# Nanobody mutations against a bacterial HTH cro/C1-type domain-containing protein

Target sequence: MHLKKIIQLVKDRRESLQVTQEALAELSGVGLRTLKQFESGKGNPTLSTVQHIADALGMEVTLTIKDLRTDQ

Starting nanobody, numbered sequentially along the chain: QVKLEESGGGLVQAGGSLRLSCAASERISSNYPPAWFRQAPGAEREFVAVIMGSRDRTYYADSVKGRFTISRDNAKVTVYLQMNNLKREDTAVYFCAVNVGGAPFIRAEFVDYWGQGTQVTVSS

Predicted starting complex, target first:
Amino acid sequence: MHLKKIIQLVKDRRESLQVTQEALAELSGVGLRTLKQFESGKGNPTLSTVQHIADALGMEVTLTIKDLRTDQ
Amino acid sequence: QVKLEESGGGLVQAGGSLRLSCAASERISSNYPPAWFRQAPGAEREFVAVIMGSRDRTYYADSVKGRFTISRDNAKVTVYLQMNNLKREDTAVYFCAVNVGGAPFIRAEFVDYWGQGTQVTVSS
Repeated sequence: MHLKKIIQLVKDRRESLQVTQEALAELSGVGLRTLKQFESGKGNPTLSTVQHIADALGMEVTLTIKDLRTDQ
Repeated sequence: QVKLEESGGGLVQAGGSLRLSCAASERISSNYPPAWFRQAPGAEREFVAVIMGSRDRTYYADSVKGRFTISRDNAKVTVYLQMNNLKREDTAVYFCAVNVGGAPFIRAEFVDYWGQGTQVTVSS
């Protein structure tokens, strides 16, 4: 999954829950500036940072094996 | 099924303290963040505090920051609200709340399960 897509999913989830960036920073333990940079696409977040943000939103970061059988 | 039961409410003088407890019928995991809400007479239910994640991160309404502390026991079965320096404005029915989807919820419409409520009355 491209980082841009991950950012959009996180932002959409936060907004749908009507959680402010300030609240998310406190709940995730990620600094407010880092969170703002993440959501703006300006940061280079570590996987740990993404996992902390996702966890605070009731989301999970996972990997899936590609299914090469489904092209038709 | 999640069933929630609050206790610890009562009458207390302004400046005093109370500790509320909420017992769940099943273990509240790090993915089922418990919260406290309150409802003053004639008002809608308002957010007070939430604790979530494996690191027990917390968030508080501005009106209670520095005075209230949400916590939970090591088994994550019981959630607490320590209320210090109580004010008349804190008079309300206090509700324990859970969202089983694991989302943080600062808004009452996202709550899946409510407790019955416990009355806190602060006299001057």

Every structure and outcome here is computed, and none has been measured in a binding experiment.

## F110→H

What does F110→H do in the binder's CDR3?

Result: It is predicted to be harmless, though no improvement, so the starting design remains the running best. F110 rests against target L17, while the more polar histidine makes no lasting contact. That hydrophobic contact seems dispensable here.

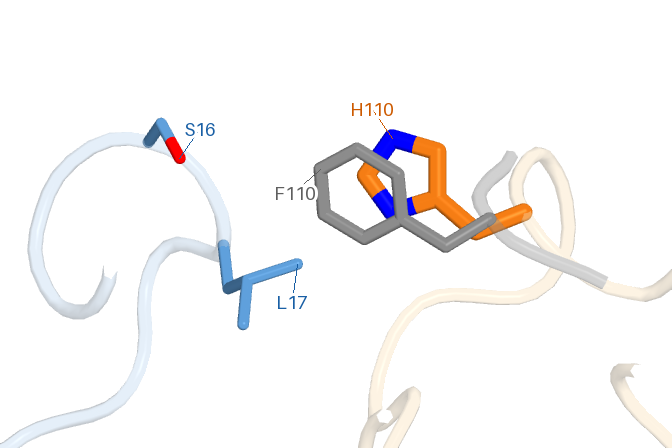
F110→H near target S16 and L17, with the old side chain gray, the new one orange and target residues blue. Dashes in these pictures mark polar contacts in a single prediction; the text follows the consensus of the predictions, so the two can differ.

## R57→Y + Y59→W

How does CDR2 take R57→Y + Y59→W?

Result: The candidate is far less likely to bind, by the model. Binder R57 hydrogen-bonds to the backbone of target E26 and touches L27, while binder Y59 covers target A23, E26 and L27. Larger rings may fit poorly here, but the candidate has no reliable placement to inspect.

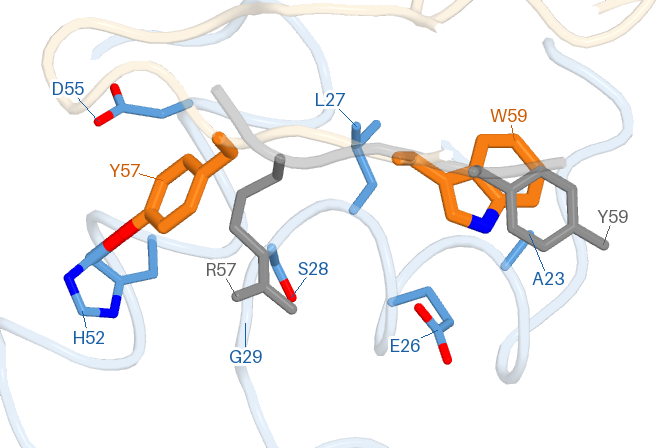
R57→Y + Y59→W beside target A23, E26 and L27.

## R55→V + A103→S

What follows from R55→V + A103→S, in CDR2 and CDR3?

Result: The pair is predicted to be harmful. Binder R55 hydrogen-bonds to the backbone of target S28 and leans on target H52, and binder A103 touches target L17. Valine cannot make that bond and serine is less hydrophobic, but the uncertain structure leaves the cause open.

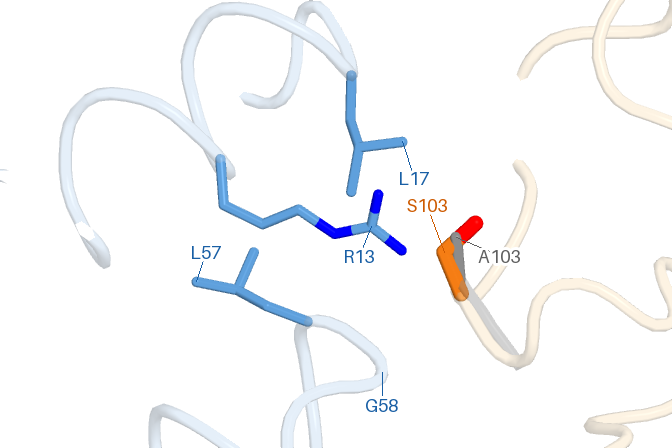
A103→S near target R13, L17 and L57.

## G53→D + S54→Y + R55→L + R107→Y

How does G53→D + S54→Y + R55→L + R107→Y fare?

Result: It is far inferior by the score, with no dependable binding position. Binder G53 and S54 graze target D55, so a new aspartate could be repelled. The candidate also replaces binder R55 and CDR3's R107, which hydrogen-bond to target S28 and Q18 respectively.

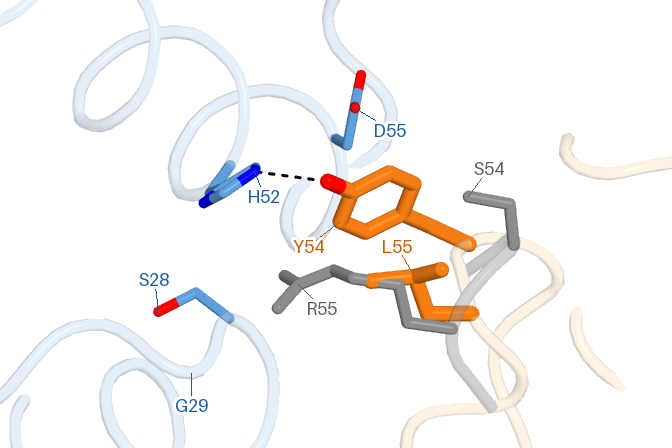
S54→Y + R55→L near target S28, H52 and D55.

## F110→N

What is the effect of F110→N in CDR3?

Result: Predicted binding is about the same, and the mutation is not kept. Asparagine only brushes target L17. Binder P104 slips off target L17, A56 and L57, while binder A103 gains L57, suggesting that the loop can resettle at little cost.

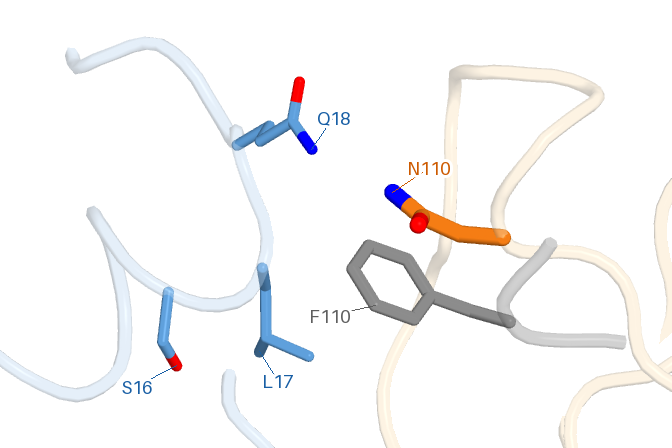
F110→N near target S16, L17 and Q18.

## S54→G

Does S54→G in CDR2 matter?

Result: By the model it is neutral, leaving the running best unchanged. Serine and glycine both just skim target D55, so the hydroxyl probably contributes little.

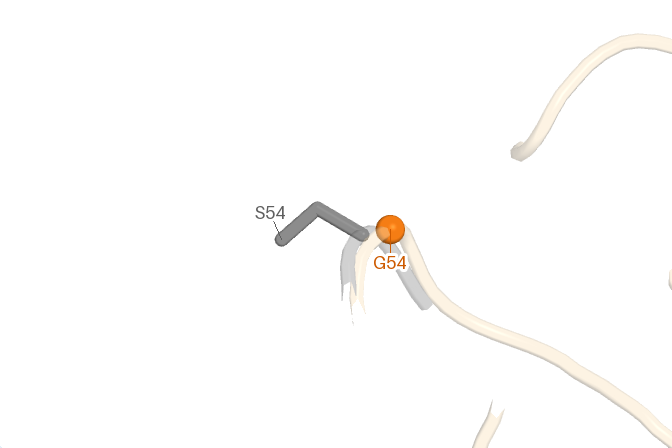
S54→G, with no target residue close enough to draw.

## R55→K + R57→N + Y59→R + R107→T

What comes of R55→K + R57→N + Y59→R + R107→T?

Result: The candidate is predicted to bind much more weakly, and the model cannot place it convincingly. It replaces the arginines bonded to target S28, E26 and Q18, along with the tyrosine covering target A23 and L27. No single mutation can be blamed.

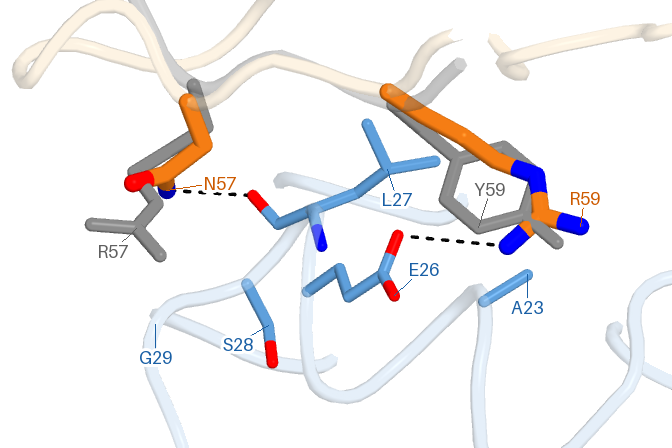
Y59→R + R57→N beside target A23, E26 and L27.

## R55→S + R57→I + P104→L + R107→Y

How do the two loops respond to R55→S + R57→I + P104→L + R107→Y?

Result: Binding becomes far less likely, by the model. The same arginines go, as does binder P104, which nestles among target L17, L27, A56 and L57. Leucine may be too large there, although no trustworthy structure shows this.

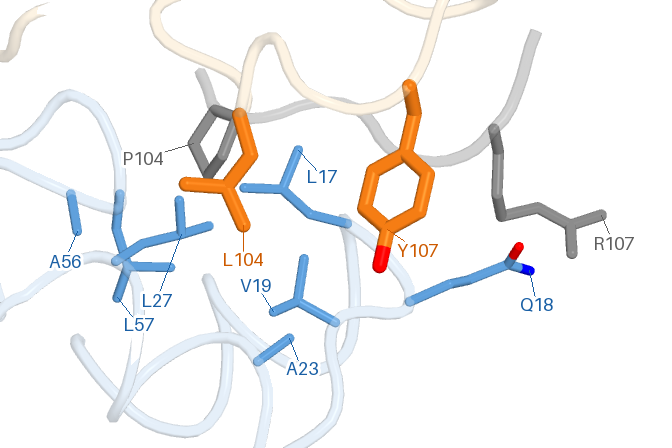
P104→L + R107→Y near target L17, Q18, L27 and A56.

## N31→Y + M52→F + Y59→E + F110→Y

What does N31→Y + M52→F + Y59→E + F110→Y do across the three CDRs?

Result: The set is predicted to be very harmful, and its placement is unresolved. Binder N31 has no steady contact, but M52 lies on target L27 and A56, and F110 on target L17. Glutamate in place of binder Y59 might clash electrostatically with target E26.

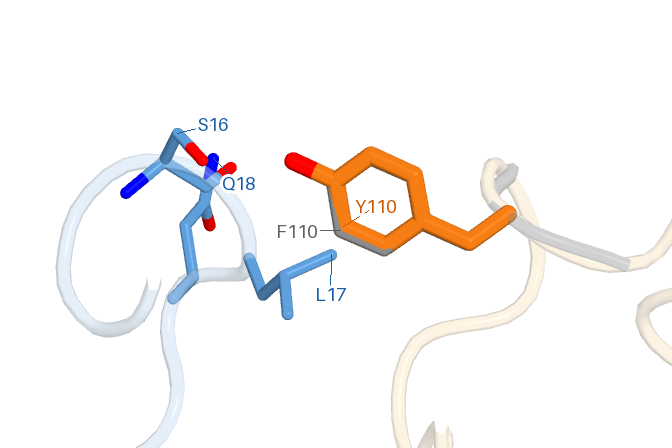
F110→Y near target S16, L17 and Q18, with the candidate overlaid on the earlier design's pose.

## M52→R + R55→K

How does M52→R + R55→K in CDR2 compare?

Result: It is predicted to bind more tightly and becomes the running best. Binder R52 keeps methionine's contacts with target L27 and A56, adding a salt bridge to target D55 and a hydrogen bond to the L27 backbone. Binder K55 loses the old contacts with target S28 and H52, so R52 is the likelier, though unproven, source of the gain.

Elsewhere, binder V50 meets target L27, binder R57 trades its bond to target E26 for contact with G29, and binder P104 leaves target L17 and L57.

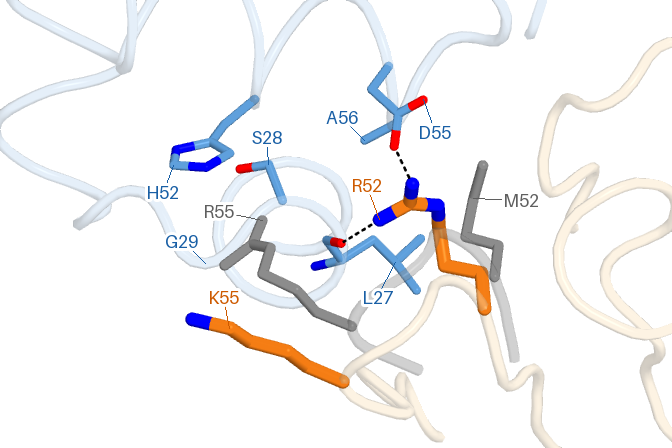
M52→R + R55→K near target L27, S28, D55 and A56.

## K55→T + A103→Y + P104→A + R107→T

What happens with K55→T + A103→Y + P104→A + R107→T?

Result: This candidate is far superior by the score and is the new running best. Binder Y103 spans target L17 and L57, where alanine reached only L17. Binder A104 forms a backbone-to-backbone hydrogen bond with target A56, plausibly using the amide hydrogen that proline lacks.

Binder T107 preserves the hydrogen bond to target Q18, and T55 merely grazes target L27. Binder I106 gains target V19, while binder Y59 and the acidic D62 approach target E22. The mutations share the credit.

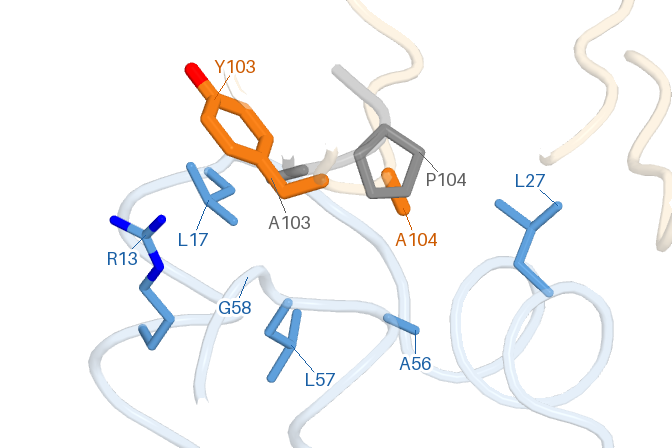
A103→Y + P104→A among target L17, L27, A56 and L57.

## R52→Y + S54→N + T58→V + Y103→R

Where does R52→Y + S54→N + T58→V + Y103→R lead?

Result: Predicted binding is much weaker, with no credible placement. Binder S54 and T58 hardly touch the target. More likely causes are losing the salt bridge to target D55 and putting a charge against target L17 and L57.

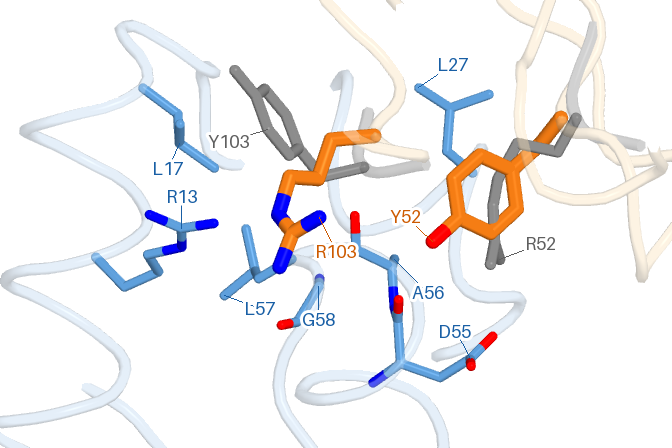
R52→Y + Y103→R near target L17, D55 and L57, with the candidate overlaid on the earlier design's pose.

## P33→T

What does P33→T do in CDR1?

Result: It is predicted to be helpful and joins the running best. Neither residue contacts the target steadily. Target E22 loses its contact with binder Y59, its salt bridge with binder K65 and its unfavorable proximity to binder D62. These mixed changes do not clearly explain the gain.

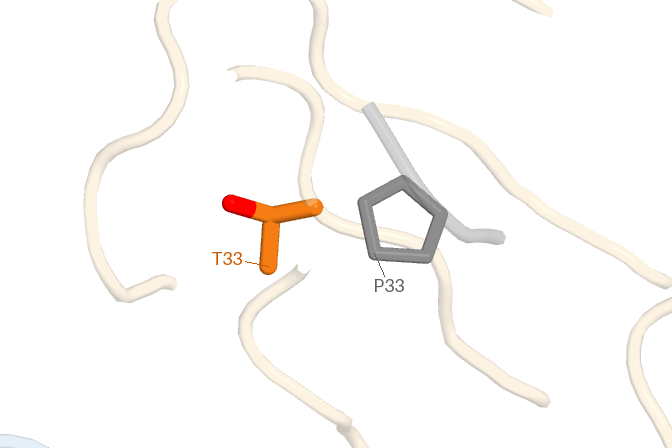
P33→T, with the old binder overlaid on the new pose and no target residue close enough to draw.

## R57→I

What is the outcome of R57→I in CDR2?

Result: The candidate is less likely to bind, by the model. Arginine stretches along target L27, S28 and G29, whereas isoleucine reaches only L27. The longer side chain appears better suited to this helix end.

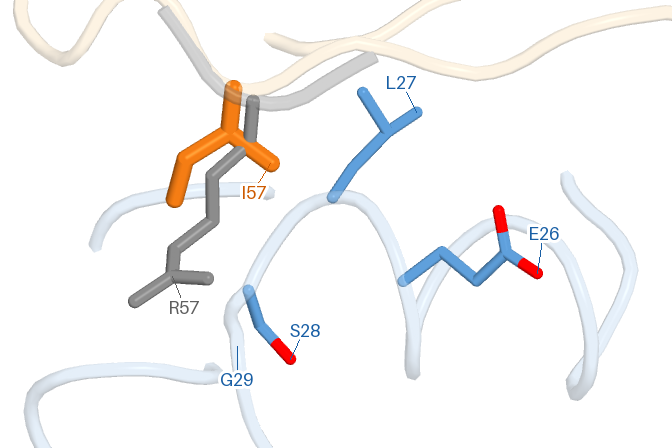
R57→I beside target L27, S28 and G29.

## T55→N + R57→I + Y103→P + I106→L

How does T55→N + R57→I + Y103→P + I106→L perform?

Result: By the score it is far inferior. Binder N55 makes no stable contact, I57 again reaches only target L27, and P103 still touches target L17 and L57, adding G58. Binder L106 loses target V19 and scarcely meets A23. Binder V50 and T107 also release target L27 and Q18, suggesting a broadly loosened interface.

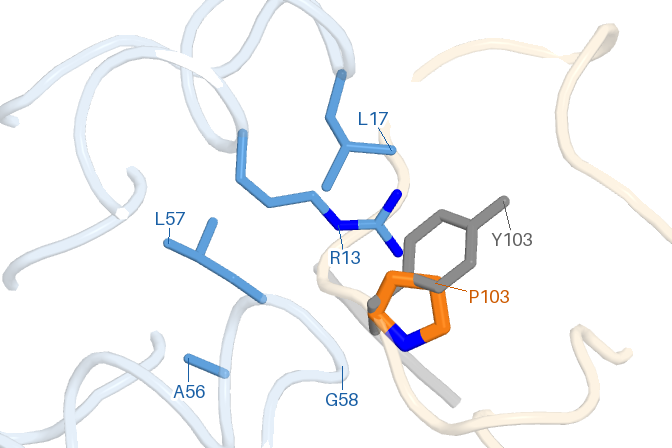
Y103→P near target L17, A56, L57 and G58.

## V50→L

What difference does V50→L make in CDR2?

Result: It is predicted to bind far more weakly. Both residues touch target L27, but binder I106 now loses target A23, and binder T107 its hydrogen bond to target Q18. The extra carbon may crowd the interface and displace CDR3.

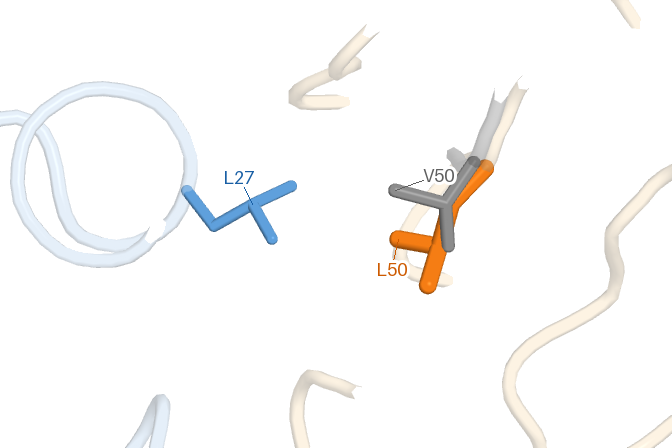
V50→L beside target L27.

## P34→L + R57→I + I106→T + F110→N

What follows from P34→L + R57→I + I106→T + F110→N?

Result: The combination is predicted to be harmful. Binder position 34 stays clear of the target, and R57→I repeats a change that is costly alone. Binder T106 gives up isoleucine's packing on target V19 and A23. Binder N110 swaps contact with target L17 and Q18 for a hydrogen bond to the L17 backbone, while binder T107 loses its bond to Q18.

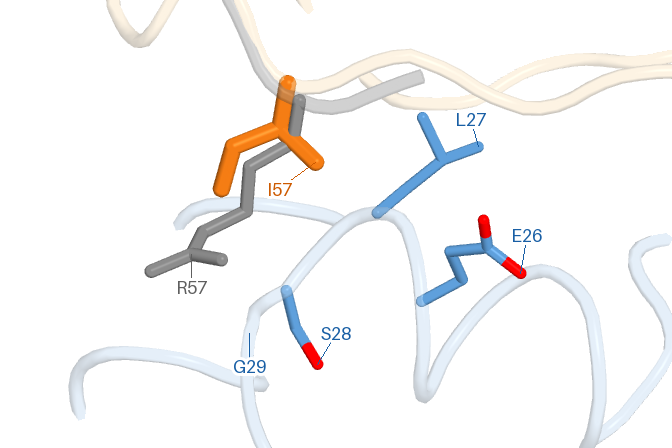
R57→I near target E26, L27, S28 and G29.

## The final design

The best design carries P33→T + M52→R + R55→T + A103→Y + P104→A + R107→T. It is far more likely to bind than the start, by the model, and its interface is confidently predicted.

Final sequence: QVKLEESGGGLVQAGGSLRLSCAASERISSNYTPAWFRQAPGAEREFVAVIRGSTDRTYYADSVKGRFTISRDNAKVTVYLQMNNLKREDTAVYFCAVNVGGYAFITAEFVDYWGQGTQVTVSS

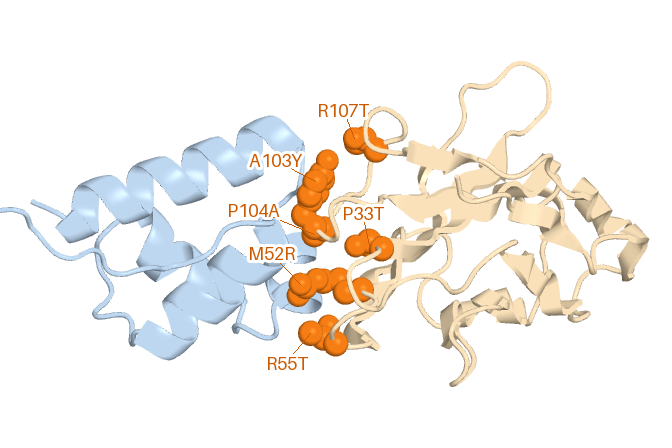
The final complex, with the target pale blue, the binder pale orange and side chains that differ from the start as orange spheres.

## What this target wants

The predictions favor covering the hydrophobic surface formed by target L17, V19, A23, L27, A56 and L57, with polar bonds around its edge.

In the binder's CDR2, they favor a compact valine at 50 against target L27, arginine at 52 for target D55, a long arginine at 57 along target L27 to G29, and tyrosine at 59 over target A23, E26 and L27.

In CDR3, the favored combination is an aromatic at 103 over target L17 and L57, a small residue at 104 whose backbone can bond to target A56, and isoleucine at 106 on target V19 and A23. Binder T107 and E109 hydrogen-bond to target Q18. Binder positions 54 and 110 tolerate the single changes tried in the starting design, and threonine at 33 helps indirectly.

The clearest changes to avoid, by the model, are enlarging binder V50 to leucine and shortening binder R57 to isoleucine. Replacing binder Y59 or I106 also looks risky, although that evidence comes only from combined mutations.